The target is a PRC-barrel domain-containing protein from an unclassified Candidatus Rokubacteria organism, and the sequence used here may be a single domain of it. The site is mostly strand surface, rich in phenylalanine, with polar side chains and loops alongside.

Target sequence: MMVVDSGDTVVGNVTGFTFDGSQRVLPAVVLERNGQRVGLLVHPDRFEGSGPSLAYESLDCTGQAWLNGPFVTLILPGTIEGPGQTVYIPDLSATPGLVTAQSLLQMGRCFTFQFDVSPAVPALPLVDLDTVFTPPFRLK

Starting nanobody (VHH): EVQLVESGGGVVQPGGSLRLSCVASRIAVRLLLMAWYRQTPGNQRDWLATIPNNGKTEYADSVKGRFTVSRDNAKNTVYLQMNSLRPEDTALYYCRDELYNYWGQGTLVTVSS

Folding the sequences together gives this model.
């Protein structure tokens, strides 16, 4: 069983299903891209990330984005943000540290408050999913 | 796996009060960025408040002065104290950890006469 886009392009094999609070069952897939394996949830018209929110040292969710651990190397929890559905993954080559953030980007909304991220690494953009896939998505 | 479990929802008359609890497992709440959201049928989840691990608690304008978030690290619990409840506060209430993106299952609050 796999998820495909509107043109029958394979997104990935279904690894499970999750139940959301609105009685929907969403397929979970592993996307393989540039040697990375990323876990994602698939809605009929979009993707949903399973990773941490993007944290920023700026007040307005601009500049270097940071991700909070723990970090896993087999299947990365992807964070999806932005109008093109950009997938972000942790920079596993970086030494994790403490970042005092001033803003948090979540579900397209920027929240401004101070918080600590530890262990933090830089967030790396992996792929813009809208450049690769076209909804609607379906099981095949 | 981190789990968040909400409790304390119920039926209350307008003007009444409830205190919701969110108990975390497998990670200390003092390390988390805990938030409260609510959702009515057919709508997106609305942010209500966030208690940061090292900053001031922040509230949505719609609940300022009526709702208070607090944290009890010894019980690994975050609370939402809701006062002066109105029928429009009827919703499913969720706690969330913003850093690791964990959600609770929700607890239902109904405000009706």
């Amino acid at each position: 069983m796999m998820v495909v886009d509107s043109g029958d392009t394979v997104v990935g094999n279904v690894t499970g299903f999750t139940f959301d609070g609105s009685q929907r069952v969403l397929p979970a897939v592993v996307l393989e891209r540039n040697g990375q394996r990323v876990g994602l949830l698939v809605h009929p018209d979009r993707f949903e990330g399973s990773g941490p929110s993007l944290a920023y040292e700026s007040l307005d969710c601009t500049g270097q984005a940071w991700l909070n651990g723990p970090f896993v190397t087999l299947i990365l929890p992807g964070t999806i943000e932005g109008p093109g559905q950009t997938v972000y993954i942790p920079d596993l080559s970086a030494t994790p540290g403490l970042v005092t953030a001033q803003s948090l980007l979540q579900m397209g909304r920027c929240f401004t408050f101070q918080f600590d991220v530890s262990p933090a690494v830089p967030a790396l953009p992996l792929v813009d999913l809208d450049t690769v896939f076209t909804p609607p998505f379906r099981l095949k | 796996e981190v789990q968040l479990v909400e409790s304390g929802g119920g039926v209350v008359q307008p003007g009444g009060s409830l205190r919701l609890s969110c108990v975390a497992s497998r990670i200390a709440v003092r390390l988390l960025l805990m938030a409260w959201y609510r959702q009515t049928p057919g709508n997106q989840r609305d942010w209500l408040a966030t208690i940061p691990n090292n900053g001031k608690t922040e509230y949505a304008d719609s609940v300022k002065g009526r709702f208070t978030v607090s944290r009890d690290n010894a019980k690994n619990t975050v609370y939402l104290q809701m006062n002066s409840l109105r029928p429009e506060d009827t919703a499913l209430y969720y706690c969330r950890d913003e850093l690791y993106n964990y959600w609770g299952q929700g607890t239902l609050v109904t405000v009706s006469s």

Residues are numbered sequentially along each chain, not by an antibody scheme. All structures and binding outcomes here come from computational prediction, and none has been measured.

At the start, the binder's L33, W47, T50, E58 and L99 cover the target's F111, F113 and F115. Hydrogen bonds link the binder to the target's G51, N68, Q106 and D116. Each trial makes one or more swaps in the template, the best design so far.

## Trial 1: L32→Y

L32→Y in CDR1 is expected to reduce affinity. The leucine has no consistent contact with the target, and the variant cannot be placed reliably, so contacts do not explain the loss.

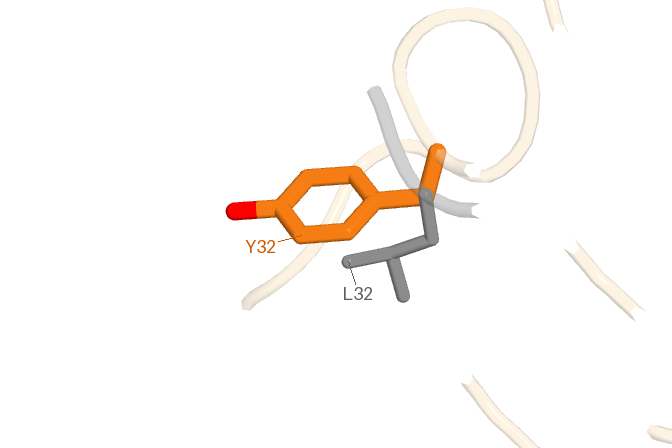
L32→Y, with the old side chain gray and the new one orange; target residues, blue in close-ups, are too distant to appear here. In every panel, a dashed line is a polar contact in that particular model; the text follows the consensus of the predictions, so the two can differ.

## Trial 2: T50→M, Y100→I, N101→H

Combining T50→M in CDR2 with Y100→I and N101→H in CDR3 reduces predicted affinity. In the template, T50 rests on target F113, Y100 hydrogen-bonds to target N68, and N101 bonds to the backbone of target G51. Isoleucine cannot make tyrosine's side-chain bond, but with no dependable pose, no single swap can be blamed.

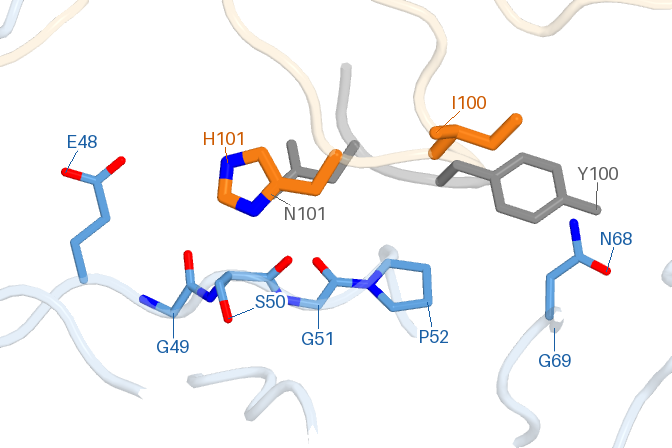
Y100→I and N101→H near target G51, P52, N68 and G69.

## Trial 3: L33→F

A large reduction in affinity is expected from L33→F in CDR1. The leucine sits against target F113 and F115. The variant's placement is uncertain, but a rigid ring may be too bulky for that space.

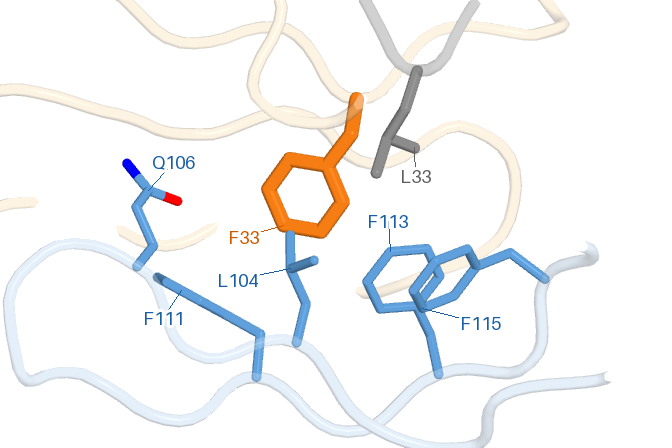
L33→F beside target L104, F113 and F115.

## Trial 4: P52→F

P52→F in CDR2 is expected to reduce affinity sharply. The proline only grazes target F113, Q114 and F115, and no reliable complex emerges for the variant. Proline may shape the loop so that binder N53 and N54 reach target D116, or phenylalanine may simply lack room.

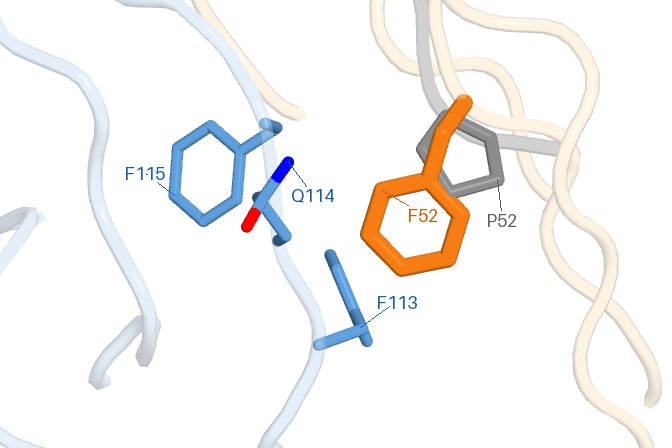
P52→F, overlaid on the template's pose, near target F113, Q114 and F115.

## Trial 5: Y100→N

Y100→N in CDR3 is expected to enhance affinity. Asparagine keeps the hydrogen bond to target N68 while giving up the ring's packing on target G69 and P70.

Binder L99 gains a backbone-to-backbone hydrogen bond with target S53, binder N101 also bonds to that serine, and binder N53 settles against target D116. The smaller residue may let CDR3 seat better, outweighing the lost packing of binder W47 and E98 on target F111 and L104, respectively. This design becomes the template.

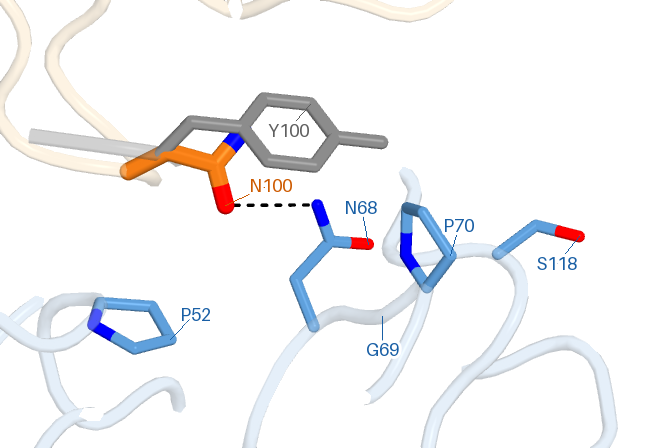
Y100→N with target N68, G69 and P70.

## Trial 6: L32→Y, R96→N, L99→M

Together, L32→Y in CDR1 and R96→N and L99→M in CDR3 enhance predicted affinity. Binder Y32 just brushes target N68, and N96 trades arginine's hydrogen bond to target Q106 for a light touch. Binder M99, like the leucine, bonds to the backbone of target S53 and lies against target N68, F115 and V117.

Hydrophobic packing spreads elsewhere, as binder L33, Y37 and W47 pick up target L104, M107 and F111, respectively. That may offset the hydrogen bonds lost from binder E98 to target Q106 and from binder N101 to target S53. No swap can be credited individually, and all three enter the template.

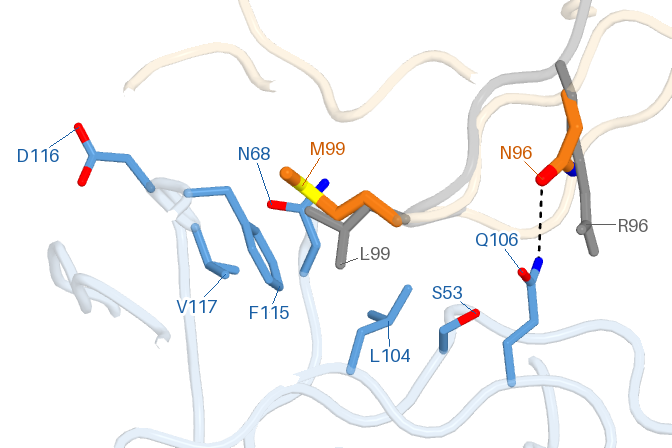
R96→N and L99→M among target S53, N68, Q106, F115 and V117.

## Trial 7: L33→F

On the updated template, L33→F is expected to reduce affinity greatly. The leucine now nestles among target L104, F113 and F115, whereas the variant has no trustworthy pose. Crowding is again a plausible cause.

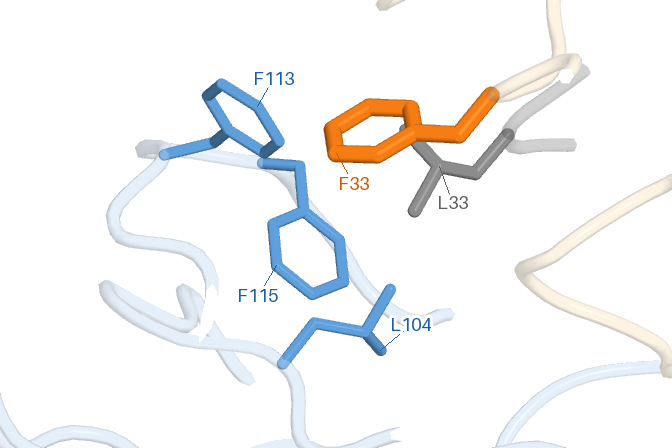
L33→F facing target L104, F113 and F115.

## Trial 8: L31→N, E98→N, N101→T

With L31→N in CDR1 and E98→N and N101→T in CDR3, predicted affinity is much reduced. Binder L31 hardly reaches target D116, but E98 lies across target L104 and Q106, and N101 bonds to the backbone of target G51. Shorter CDR3 side chains might miss these partners, though the variant's pose is too uncertain to tell which swap matters.

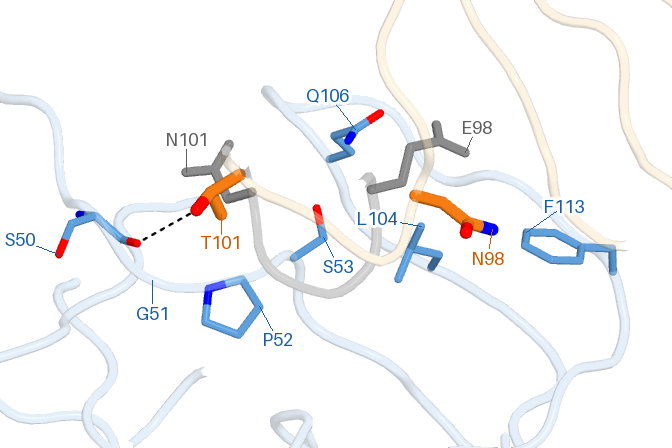
E98→N and N101→T near target G51, S53, L104 and Q106.

## Trial 9: L33→I

L33→I is expected to reduce affinity steeply. Isoleucine still meets target F113 and F115 but loses L104, and binder N53 and N54 lose their hydrogen bonds to target D116. New framework contacts, from binder Q39 to target G21 and binder R45 to target E48, suggest that the nanobody shifts. Branching nearer the backbone may be enough to spoil the fit.

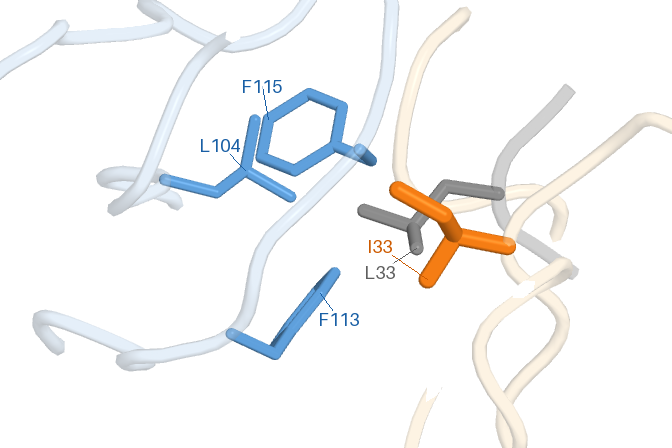
L33→I with target L104, F113 and F115.

## Trial 10: E58→A

E58→A in CDR2 leaves expected affinity about the same. Glutamate leans on target F113, while alanine scarcely reaches it, so this contact seems to add little. The template keeps E58.

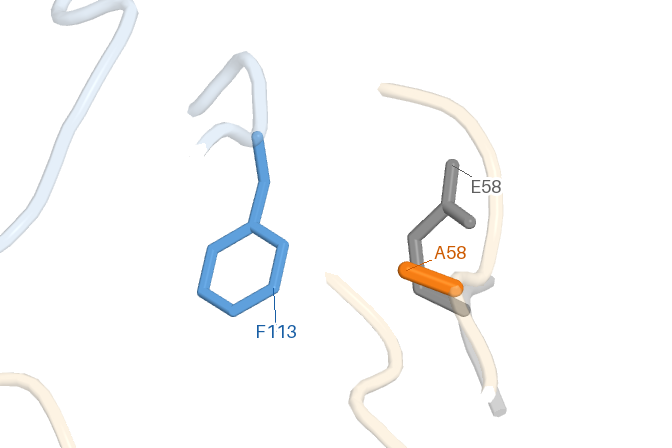
E58→A next to target F113.

## Trial 11: Y32→L, P52→R, N96→R

Y32→L, P52→R and N96→R, one in each CDR, are together expected to reduce affinity markedly. The outgoing residues all touch the target only lightly, and the variant cannot be positioned with confidence. Two swaps restore starting residues, so suspicion falls on losing the proline, although this trial does not isolate it.

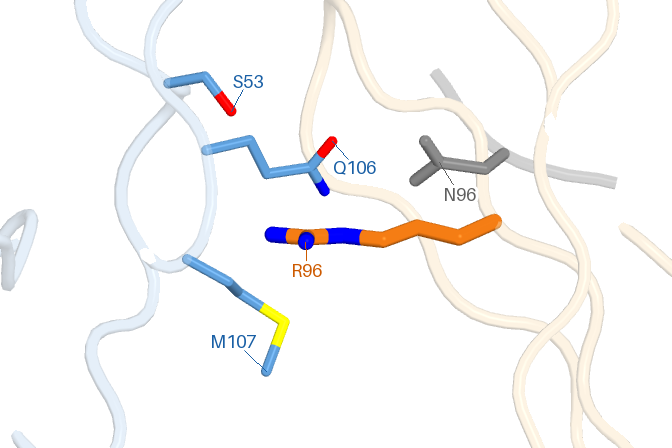
N96→R near target S53, Q106 and M107.

## Trial 12: N53→D

In CDR2, N53→D is expected to reduce affinity by a wide margin. Asparagine rests on target D116 and hydrogen-bonds to its backbone. Aspartate holds no lasting contact, and binder N54 lets go of target D116 too. The swap replaces a hydrogen-bond donor with a negative charge beside another, so repulsion is a likely cause. New framework contacts, including a salt bridge from binder R45 to target E48, do not appear to compensate.

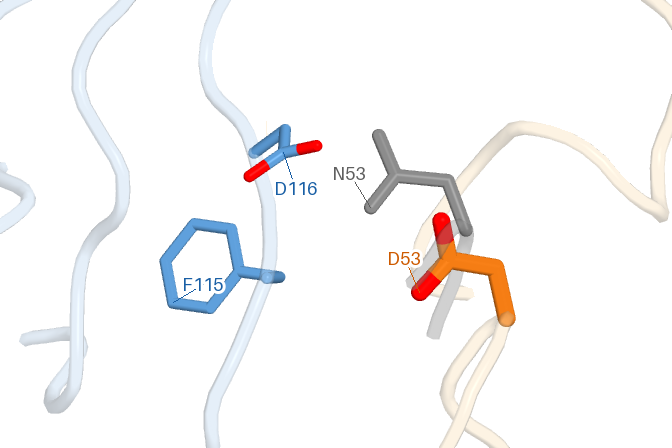
N53→D beside target F115 and D116.

## Trial 13: N100→W

Predicted affinity is greatly reduced by N100→W in CDR3. Tryptophan retains the hydrogen bond to target N68, and its packing moves from that residue to target G51, P52, G69 and P70. The contacts alone do not explain the loss, though a large ring may be awkward to accommodate between these loops.

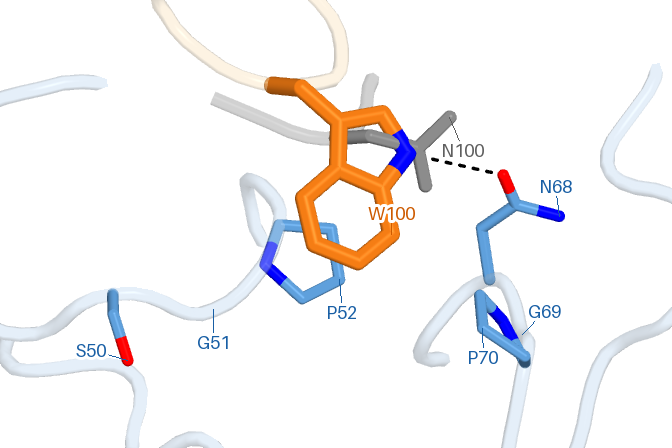
N100→W among target G51, P52, N68, G69 and P70.

## Trial 14: N100→Y

N100→Y restores the starting residue and is expected to reduce affinity strongly. Asparagine both touches and hydrogen-bonds to target N68, while the tyrosine variant has no dependable placement. With trials 5 and 13, this suggests that a compact polar side chain suits the position better than a ring.

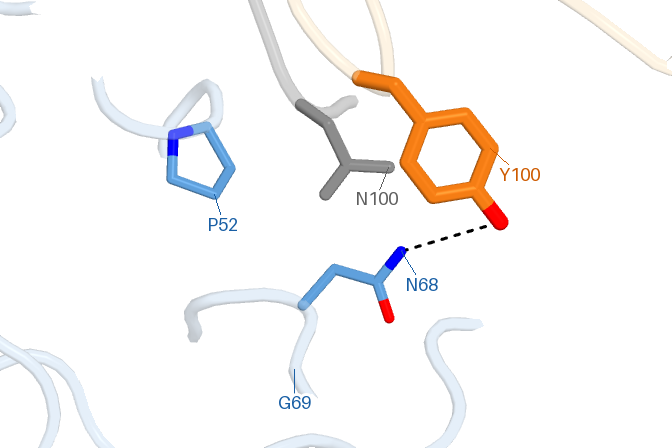
N100→Y near target P52, N68 and G69.

## Trial 15: E98→Q

Enhanced affinity is expected from E98→Q in CDR3. Glutamine preserves the backbone hydrogen bond to target S53 and the packing on target L104 and Q106, and adds a hydrogen bond to Q106. It has glutamate's reach but is neutral and can donate as well as accept, which probably suits this partly hydrophobic spot. Binder M99 loses its contact with target V117. The swap joins the template.

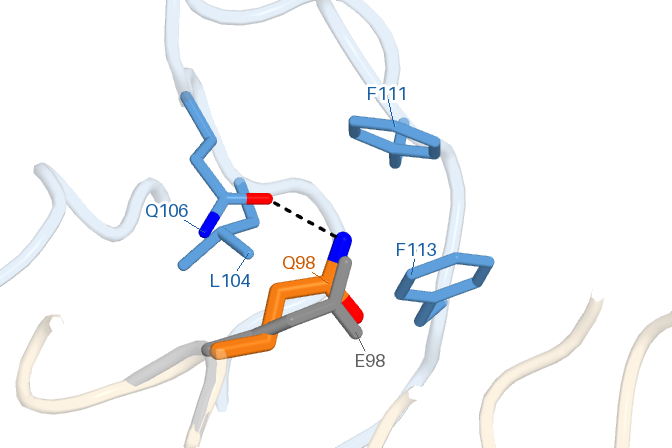
E98→Q with target L104, Q106, F111 and F113.

## Trial 16: L33→F

With binder Q98 in place, L33→F is expected to reduce affinity. The ring contacts target F113 and F115 but loses L104. Binder N53 and N54 lose their hydrogen bonds to target D116, while binder L92 and Y94 move against target G21. As with isoleucine, the whole nanobody seems to shift.

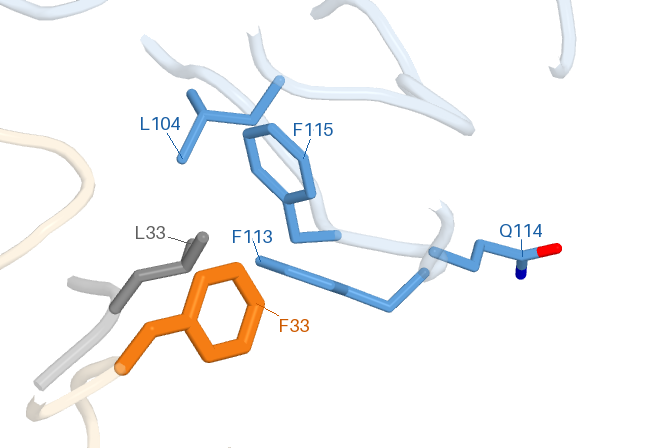
L33→F alongside target L104, F113, Q114 and F115.

## The resulting design

The best design carries L32→Y, R96→N, E98→Q, L99→M and Y100→N. Its interface is modelled with confidence, and its predicted affinity is far above that of the starting nanobody.

Final sequence: EVQLVESGGGVVQPGGSLRLSCVASRIAVRLYLMAWYRQTPGNQRDWLATIPNNGKTEYADSVKGRFTVSRDNAKNTVYLQMNSLRPEDTALYYCNDQMNNYWGQGTLVTVSS

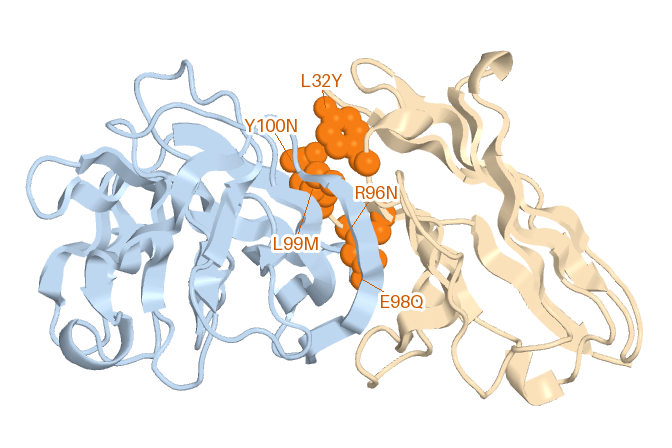
The final complex, with the target pale blue, the binder pale orange and the changed side chains as orange spheres.

## What this target wants

The predictions favor a closely fitted hydrophobic center. Leucine at binder position 33 spans target L104, F113 and F115. Around it, binder W47, T50 and M99 cover the target's phenylalanines, and binder Y37 and W103 meet target M107. Binder position 58 tolerates alanine.

At the polar contacts, the predictions favor neutral amides: binder N53 and N54 for target D116, N96 and Q98 for target Q106, N100 for target N68, and N101 for the backbone of target G51. Single swaps support this at binder positions 53, 98 and 100, whereas Y32, N96 and M99 are favored only as a set. The modelled CDR3 backbone also bonds to target S53.

On the binder, the predictions argue against phenylalanine or isoleucine at 33, a bulky replacement for P52, negative charge at 53 or 98, and large aromatic rings at 100.